Q: The target is a eukaryotic maleylacetoacetate isomerase: MTETVLYSYWRSSCSWRVRIALAYKKVEYKYVAVHLVKSQQSDQEYEKLNAMKVVPTLIIDGNTLGQSLSILEYLEETRPQVPLLPTDAAKRAVVRQMMQIIGSDIQPLQNLKVLNKIAEISGGDQSKKQVWASTWIANGFNGLEKLLEKHSGKYCVGDQVTFADLCIPAQVYNANRFNN

The starting design is a 94-residue minibinder: MLKIYKIMNNKEMLILQLAGILQVMESPIFKNVKFLEKVLSKMPLEDLIKMLDELADVMFNGSDDDDDENIEKLEKIFEKYMKKYFGGFDLDFF

Where do they meet?

A: The binder's first helix lies along target F141, E145, L148 and V172. Its second crosses target W16, R19 and Y24, its fourth reaches target Y173 and R11, and its fifth meets target W10. Every structure and binding outcome here is computed, with nothing measured. Each candidate is compared with the parent, the best design so far, and its replacements carry forward only if it ranks higher.

Q: Take L16N, E26D and K31M. Binder L16 rests against target I20 and Y24, while binder E26 and K31 graze target Y31. What is the net effect on binding?

A: A predicted net loss. N16 keeps target Y24 but loses I20, D26 changes little, and M31 meets target Y29. A polar amide may suit that hydrophobic patch poorly, though the replacements can't be judged separately.

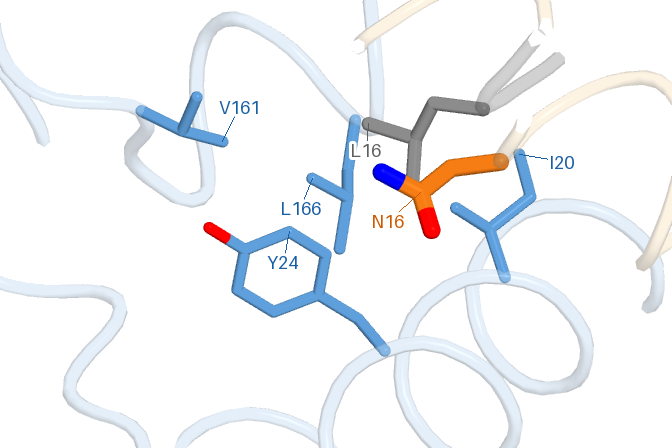
L16N near target I20 and Y24, with the old side chain gray, the new one orange and target residues blue. These views use one predicted model apiece and draw its polar contacts as dashes; the text counts only contacts that most of the models share.

Q: Binder I21 lies against target W16. Following I21R, how does the binder compare with the parent?

A: It is predicted to bind worse. R21 still touches that tryptophan, but binder Q17 loses its hydrogen bond to the backbone of target D165. A positive charge may be unwelcome so near target R19.

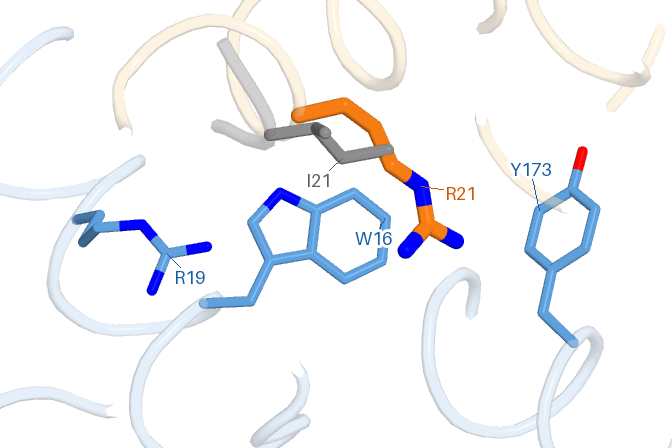
I21R with target W16, R19 and Y173.

Q: Binder V24 nestles among target W10, R19 and Y31. Would V24I make a stronger or a weaker candidate?

A: Neither; it seems equivalent in the model. Isoleucine keeps the same neighbours, so the extra carbon apparently fits without adding anything.

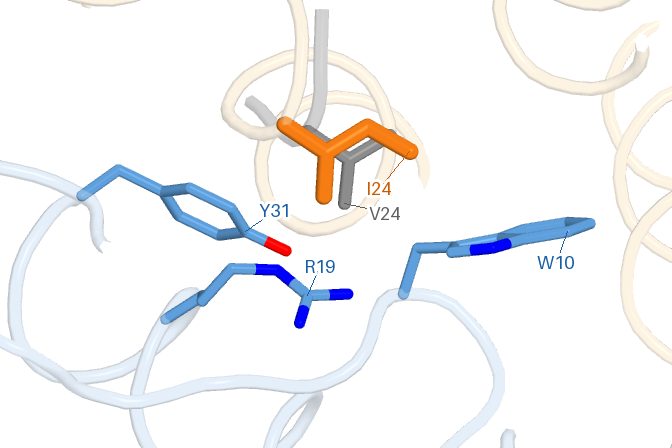
V24I among target W10, R19 and Y31.

Q: Binder M8 covers target P169, V172 and Y173, binder E12 forms a salt bridge with target K154, and binder M13 touches target D165 and P169. What would you expect from M8A, E12K and M13D?

A: Expect weaker binding, likely. A8 and K12 make no lasting contact, while D13 hydrogen-bonds to target Y24 and Y155. Those bonds probably fail to repay the hydrophobic packing of the methionines, though no single cause is isolated.

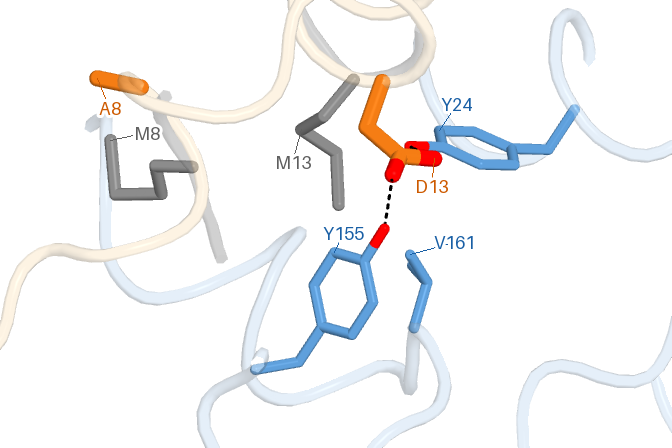
M13D and M8A, with the old binder laid onto the new pose, and target Y24, Y155 and V161.

Q: Binder M59 sits against target W10, R11 and W16. Is M59R predicted to be the better binder?

A: No, predicted comparable. Arginine's long stem preserves the packing, and R59 adds hydrogen bonds to target N174 and the R11 backbone. Binder F60 slips off target W16, so gains and losses may cancel.

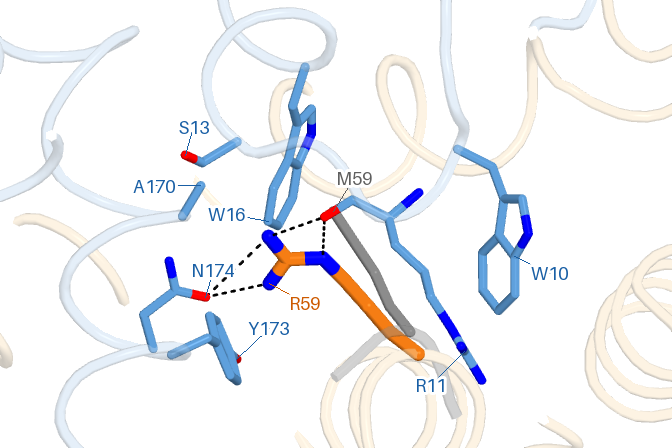
M59R with target W10, R11, W16 and N174.

Q: Binder Y5 touches target V172 and hydrogen-bonds to N176. Binder E12 and D64 form salt bridges with target K154 and R11, respectively. Are Y5R, E12N and D64Y together neutral for binding?

A: Yes, neutral in the prediction. R5 loses hold, N12 hydrogen-bonds to target Y155, and Y64 lies against target R11 and V37. The old contacts look dispensable, or else the new ones compensate.

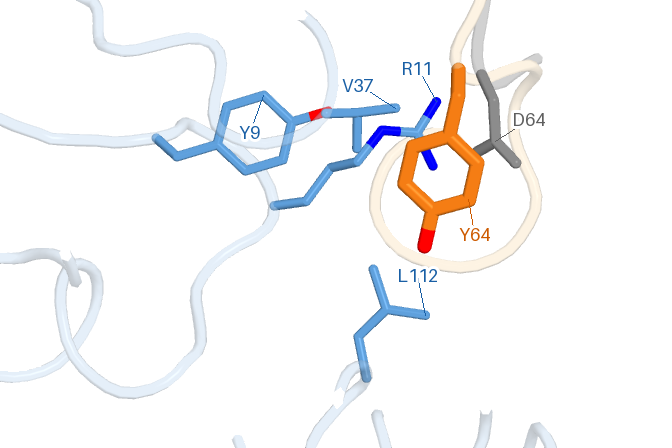
D64Y near target R11 and V37.

Q: Binder I71 leans on target W10. What is the net effect of I71F?

A: No net effect is predicted. Phenylalanine meets the same tryptophan, and an aromatic ring seems to offer no advantage there.

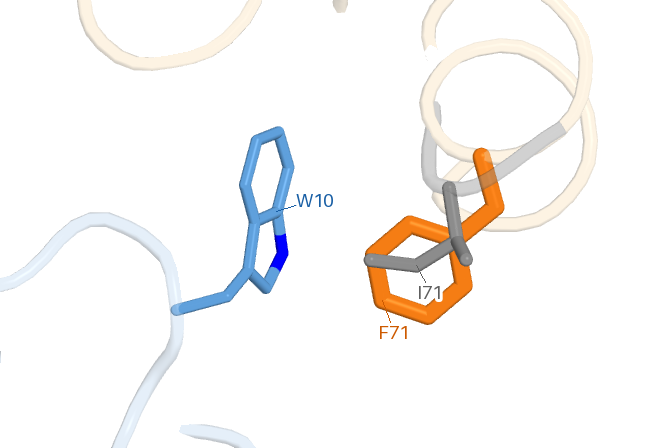
I71F beside target W10.

Q: Binder Y5 meets target V172 and N176, binder M8 spans target P169, V172 and Y173, and binder V58 touches target W10. Following Y5F, M8L and V58W, how does the candidate compare?

A: Its modelled binding is worse. F5 lacks the hydroxyl that bonded to target N176, L8 misses target Y173, and W58 stays on target W10. Since losing that bond was tolerated alongside Y5R, the branched leucine or bulky tryptophan may matter more.

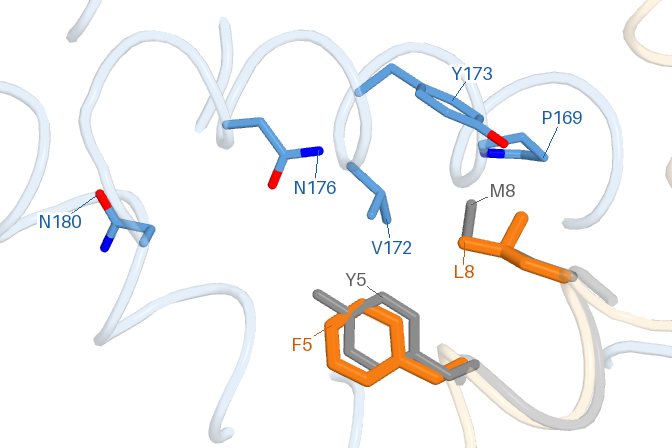
M8L and Y5F near target P169, V172, Y173 and N176.

Q: Binder N70 also touches target W10. Would N70I make a stronger or a weaker candidate?

A: Neither, by prediction. I70 keeps the contact, while binder V58 loses its own with that ring. Extra hydrophobicity at position 70 appears to buy nothing.

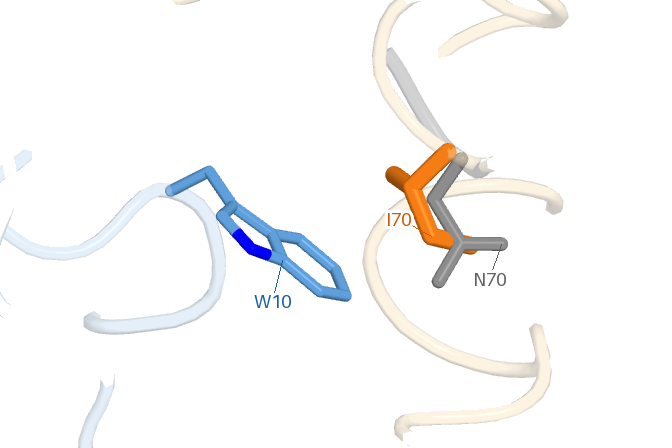
N70I beside target W10.

Q: Binder L52 rests on target Y173. What would you expect from L52R?

A: Expect stronger binding, probably, and this candidate becomes the parent. R52 still lies against the tyrosine and now hydrogen-bonds to it. Tyrosine offers both a ring and a hydroxyl, which plausibly suits a long side chain with a polar tip. Binder M8 also gains target I168, so the benefit may not be purely local.

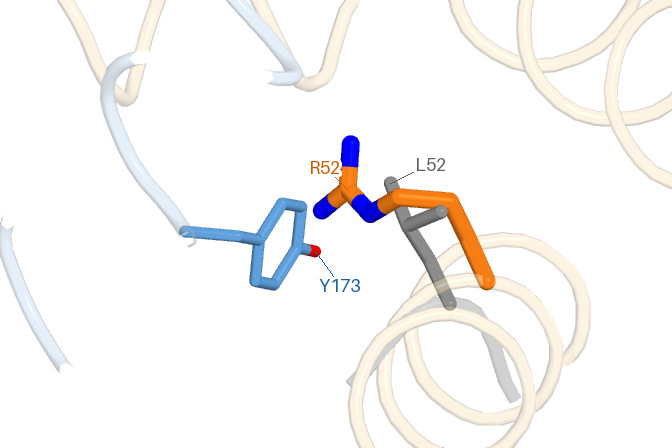
L52R beside target Y173.

Q: In this parent, binder N10 touches target Y155, binder E37 forms a salt bridge with target K26, and binder D53 hydrogen-bonds to target Y173. Is the candidate with N10S, E37A and D53N predicted to be better?

A: No, predicted worse. None of the new residues holds a contact, and binder K34 leaves target K26. Shorter side chains and lost negative charges probably loosen these attachments, in unknown shares.

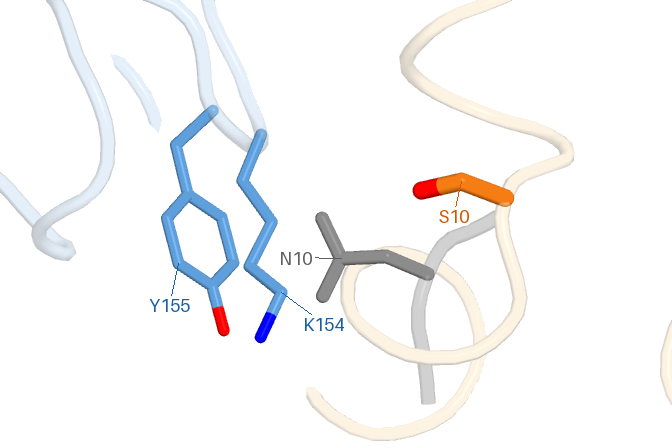
N10S near target K154 and Y155.

Q: Binder K3 touches target L148 and E149 and has a backbone hydrogen bond with E145. Binder V33 meets target A23, and binder V58 meets target W10. Are K3R, V33P and V58I together neutral?

A: No, they are predicted to be beneficial, and all carry into the new parent. R3 forms a salt bridge with target E145, P33 touches target K26 as well as A23, and I58 stays on target W10. Arginine's broad charged tip may suit this acidic stretch, but the credit belongs to the set.

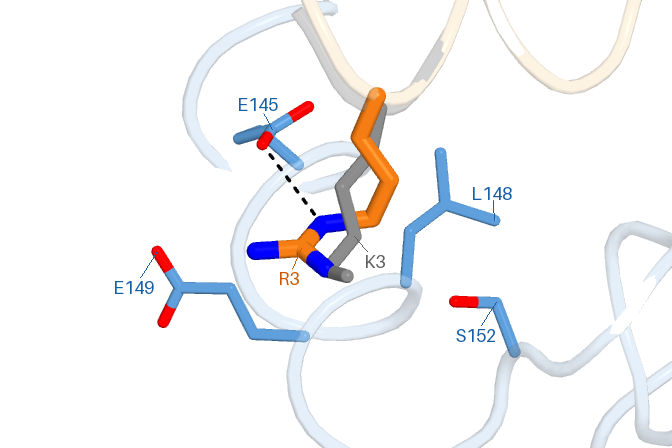
K3R with target E145, L148 and E149.

Q: Binder D64 pairs with target R11 and touches V37. What is the net effect of D64E?

A: None is predicted. The longer E64 only brushes those residues and loses the salt bridge. As with D64Y, that pairing seems to contribute little.

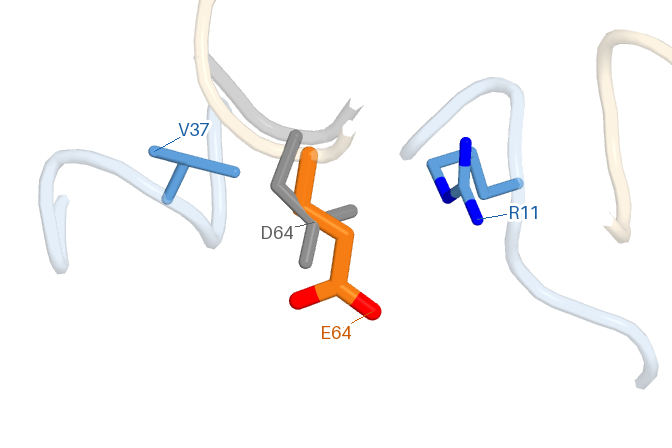
D64E near target R11 and V37.

Q: Binder M1 touches target F141, binder K6 has no lasting partner, and binder I71 meets target W10. Following M1Q, K6R and I71F, how does the candidate compare?

A: It is predicted to bind comparably. Q1 and F71 keep the old partners, and R6 hydrogen-bonds to target S152 and the G153 backbone. Binder F60 loses its backbone bond with target R177, perhaps offsetting that gain.

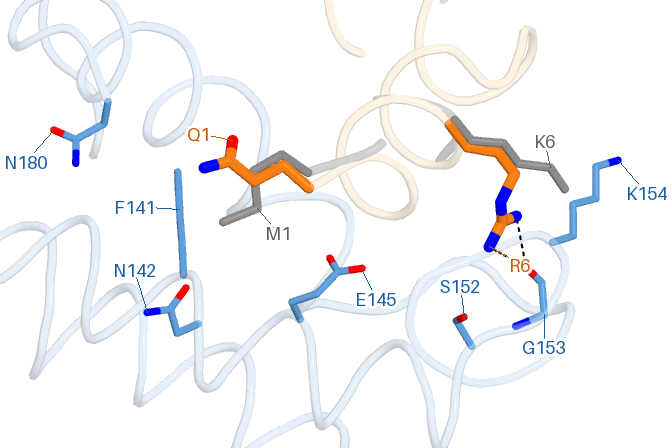
M1Q and K6R near target F141, S152 and G153.

Q: Binder M8 now covers target I168, P169 and V172, binder E12 grazes target Y155, and binder A56 touches target Y173. Would M8F, E12S and A56S make a stronger or a weaker candidate?

A: Weaker, it seems from the model. F8 misses target I168, S12 hydrogen-bonds to target Y155, and S56 stays on target Y173. Flexible methionine may fit better than a rigid ring. Every candidate replacing M8 has fallen behind, though always with other changes.

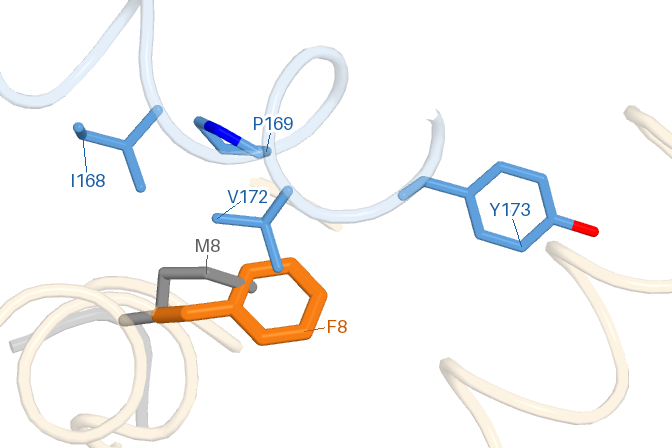
M8F near target I168, P169, V172 and Y173.

Q: Binder K34 touches target K26, while binder K11 and I49 have no regular partners. What would you expect from K11E, K34R and I49L?

A: Expect roughly unchanged binding. R34 keeps the contact and the charge, and E11 and L49 remain clear of the target, which probably explains the indifference.

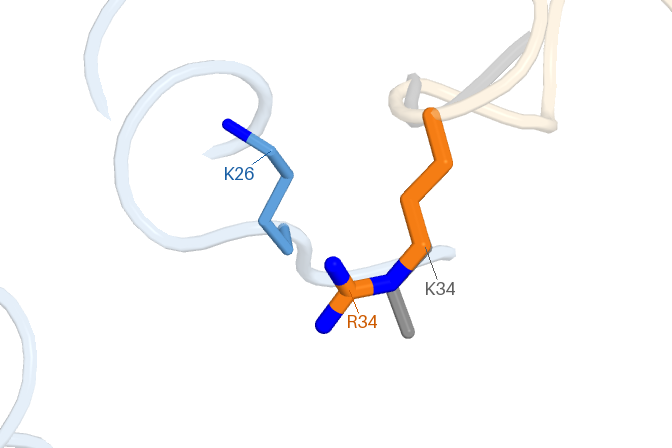
K34R beside target K26.

Q: Binder M1 meets target F141, binder E12 skims target Y155, and binder A56 meets target Y173. Is the candidate with M1Q, E12K and A56V predicted to be better?

A: No, predicted comparable. Q1 just brushes target E145, K12 reaches target V161, and V56 stays on target Y173. With E12K tolerated here, the earlier loss alongside M8A and M13D more likely traces to the methionines.

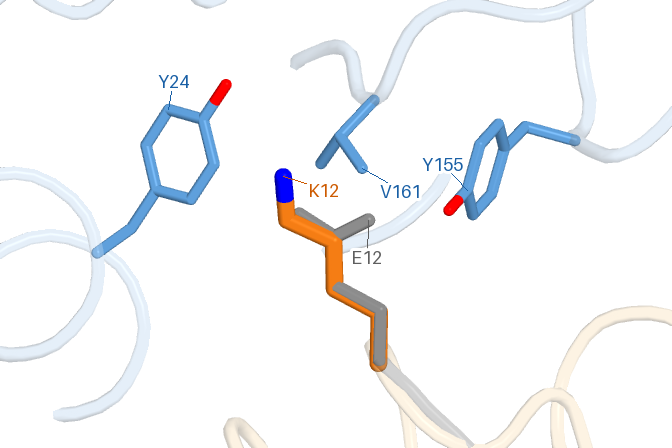
E12K near target Y24, Y155 and V161.

Q: Binder R52 hydrogen-bonds to target Y173, binder M59 lies on target W10 and W16, and binder L74 touches target W10. Are R52Q, M59E and L74E together neutral?

A: No, they are predicted to be detrimental. Q52 keeps the hydrogen bond and E74 still touches target W10. E59 gains a salt bridge with target R19 but leaves W16. Carboxylates may be costly against these tryptophans, whereas long-stemmed R59 was tolerated. Losing R52 could also contribute, in a way the contacts don't reveal.

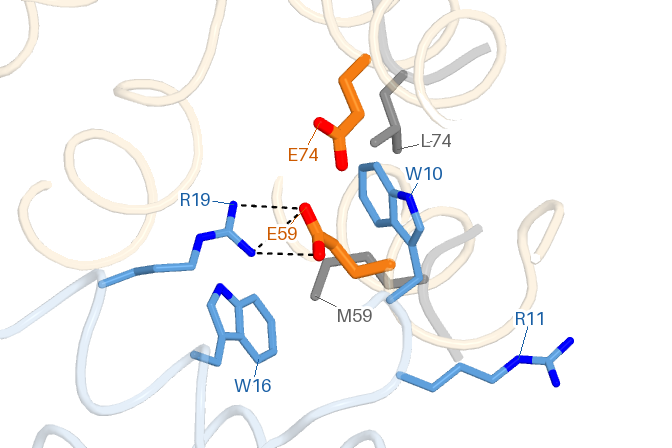
M59E and L74E with target W10, R11, W16 and R19.

Q: Which design comes out best overall?

A: The one with L52R, K3R, V33P and V58I, which has a confidently modelled interface and is predicted to bind better than the start: MLRIYKIMNNKEMLILQLAGILQVMESPIFKNPKFLEKVLSKMPLEDLIKMRDELADIMFNGSDDDDDENIEKLEKIFEKYMKKYFGGFDLDFF

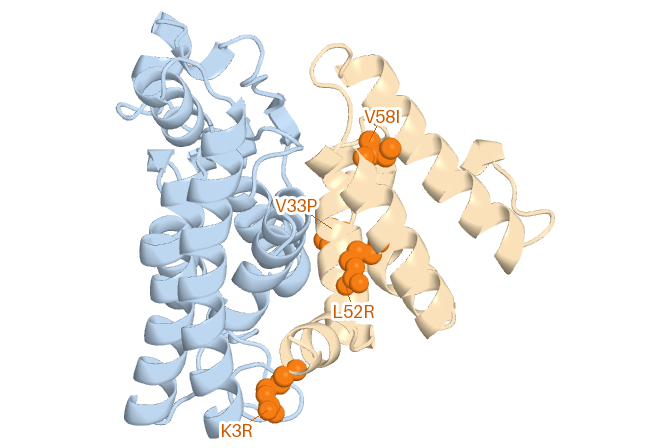
The final complex, target pale blue and binder pale orange, with side chains that differ from the start as orange spheres.

Q: What does this target want from a binder?

A: The predictions favor hydrophobic packing with polar partners around it. Binder I4 covers target F141 and L148, and M8 covers target I168, P169 and V172. Binder M13 and L16 sit by target Y155 and Y24, respectively, and I21 and F60 meet target W16. Around target W10, the favored design has nonpolar side chains at binder 24, 58, 59, 71 and 74, though enlarging 24 or 71 adds nothing.

Arginine at binder 52, against target Y173, is the only gain traced to a single replacement. Arginine at binder 3 facing target E145, proline at 33 and isoleucine at 58 are favored as a group. Binder N10, E37 and D53 look worth keeping, while positions 1, 12 and 64 seem forgiving.

The predictions argue against arginine at binder 21 and, on evidence from combined changes, against replacing M8, putting short polar residues at 13 or 16, or placing acids at 59 and 74. A new hydrogen bond or salt bridge seems a poor trade when it costs hydrophobic packing.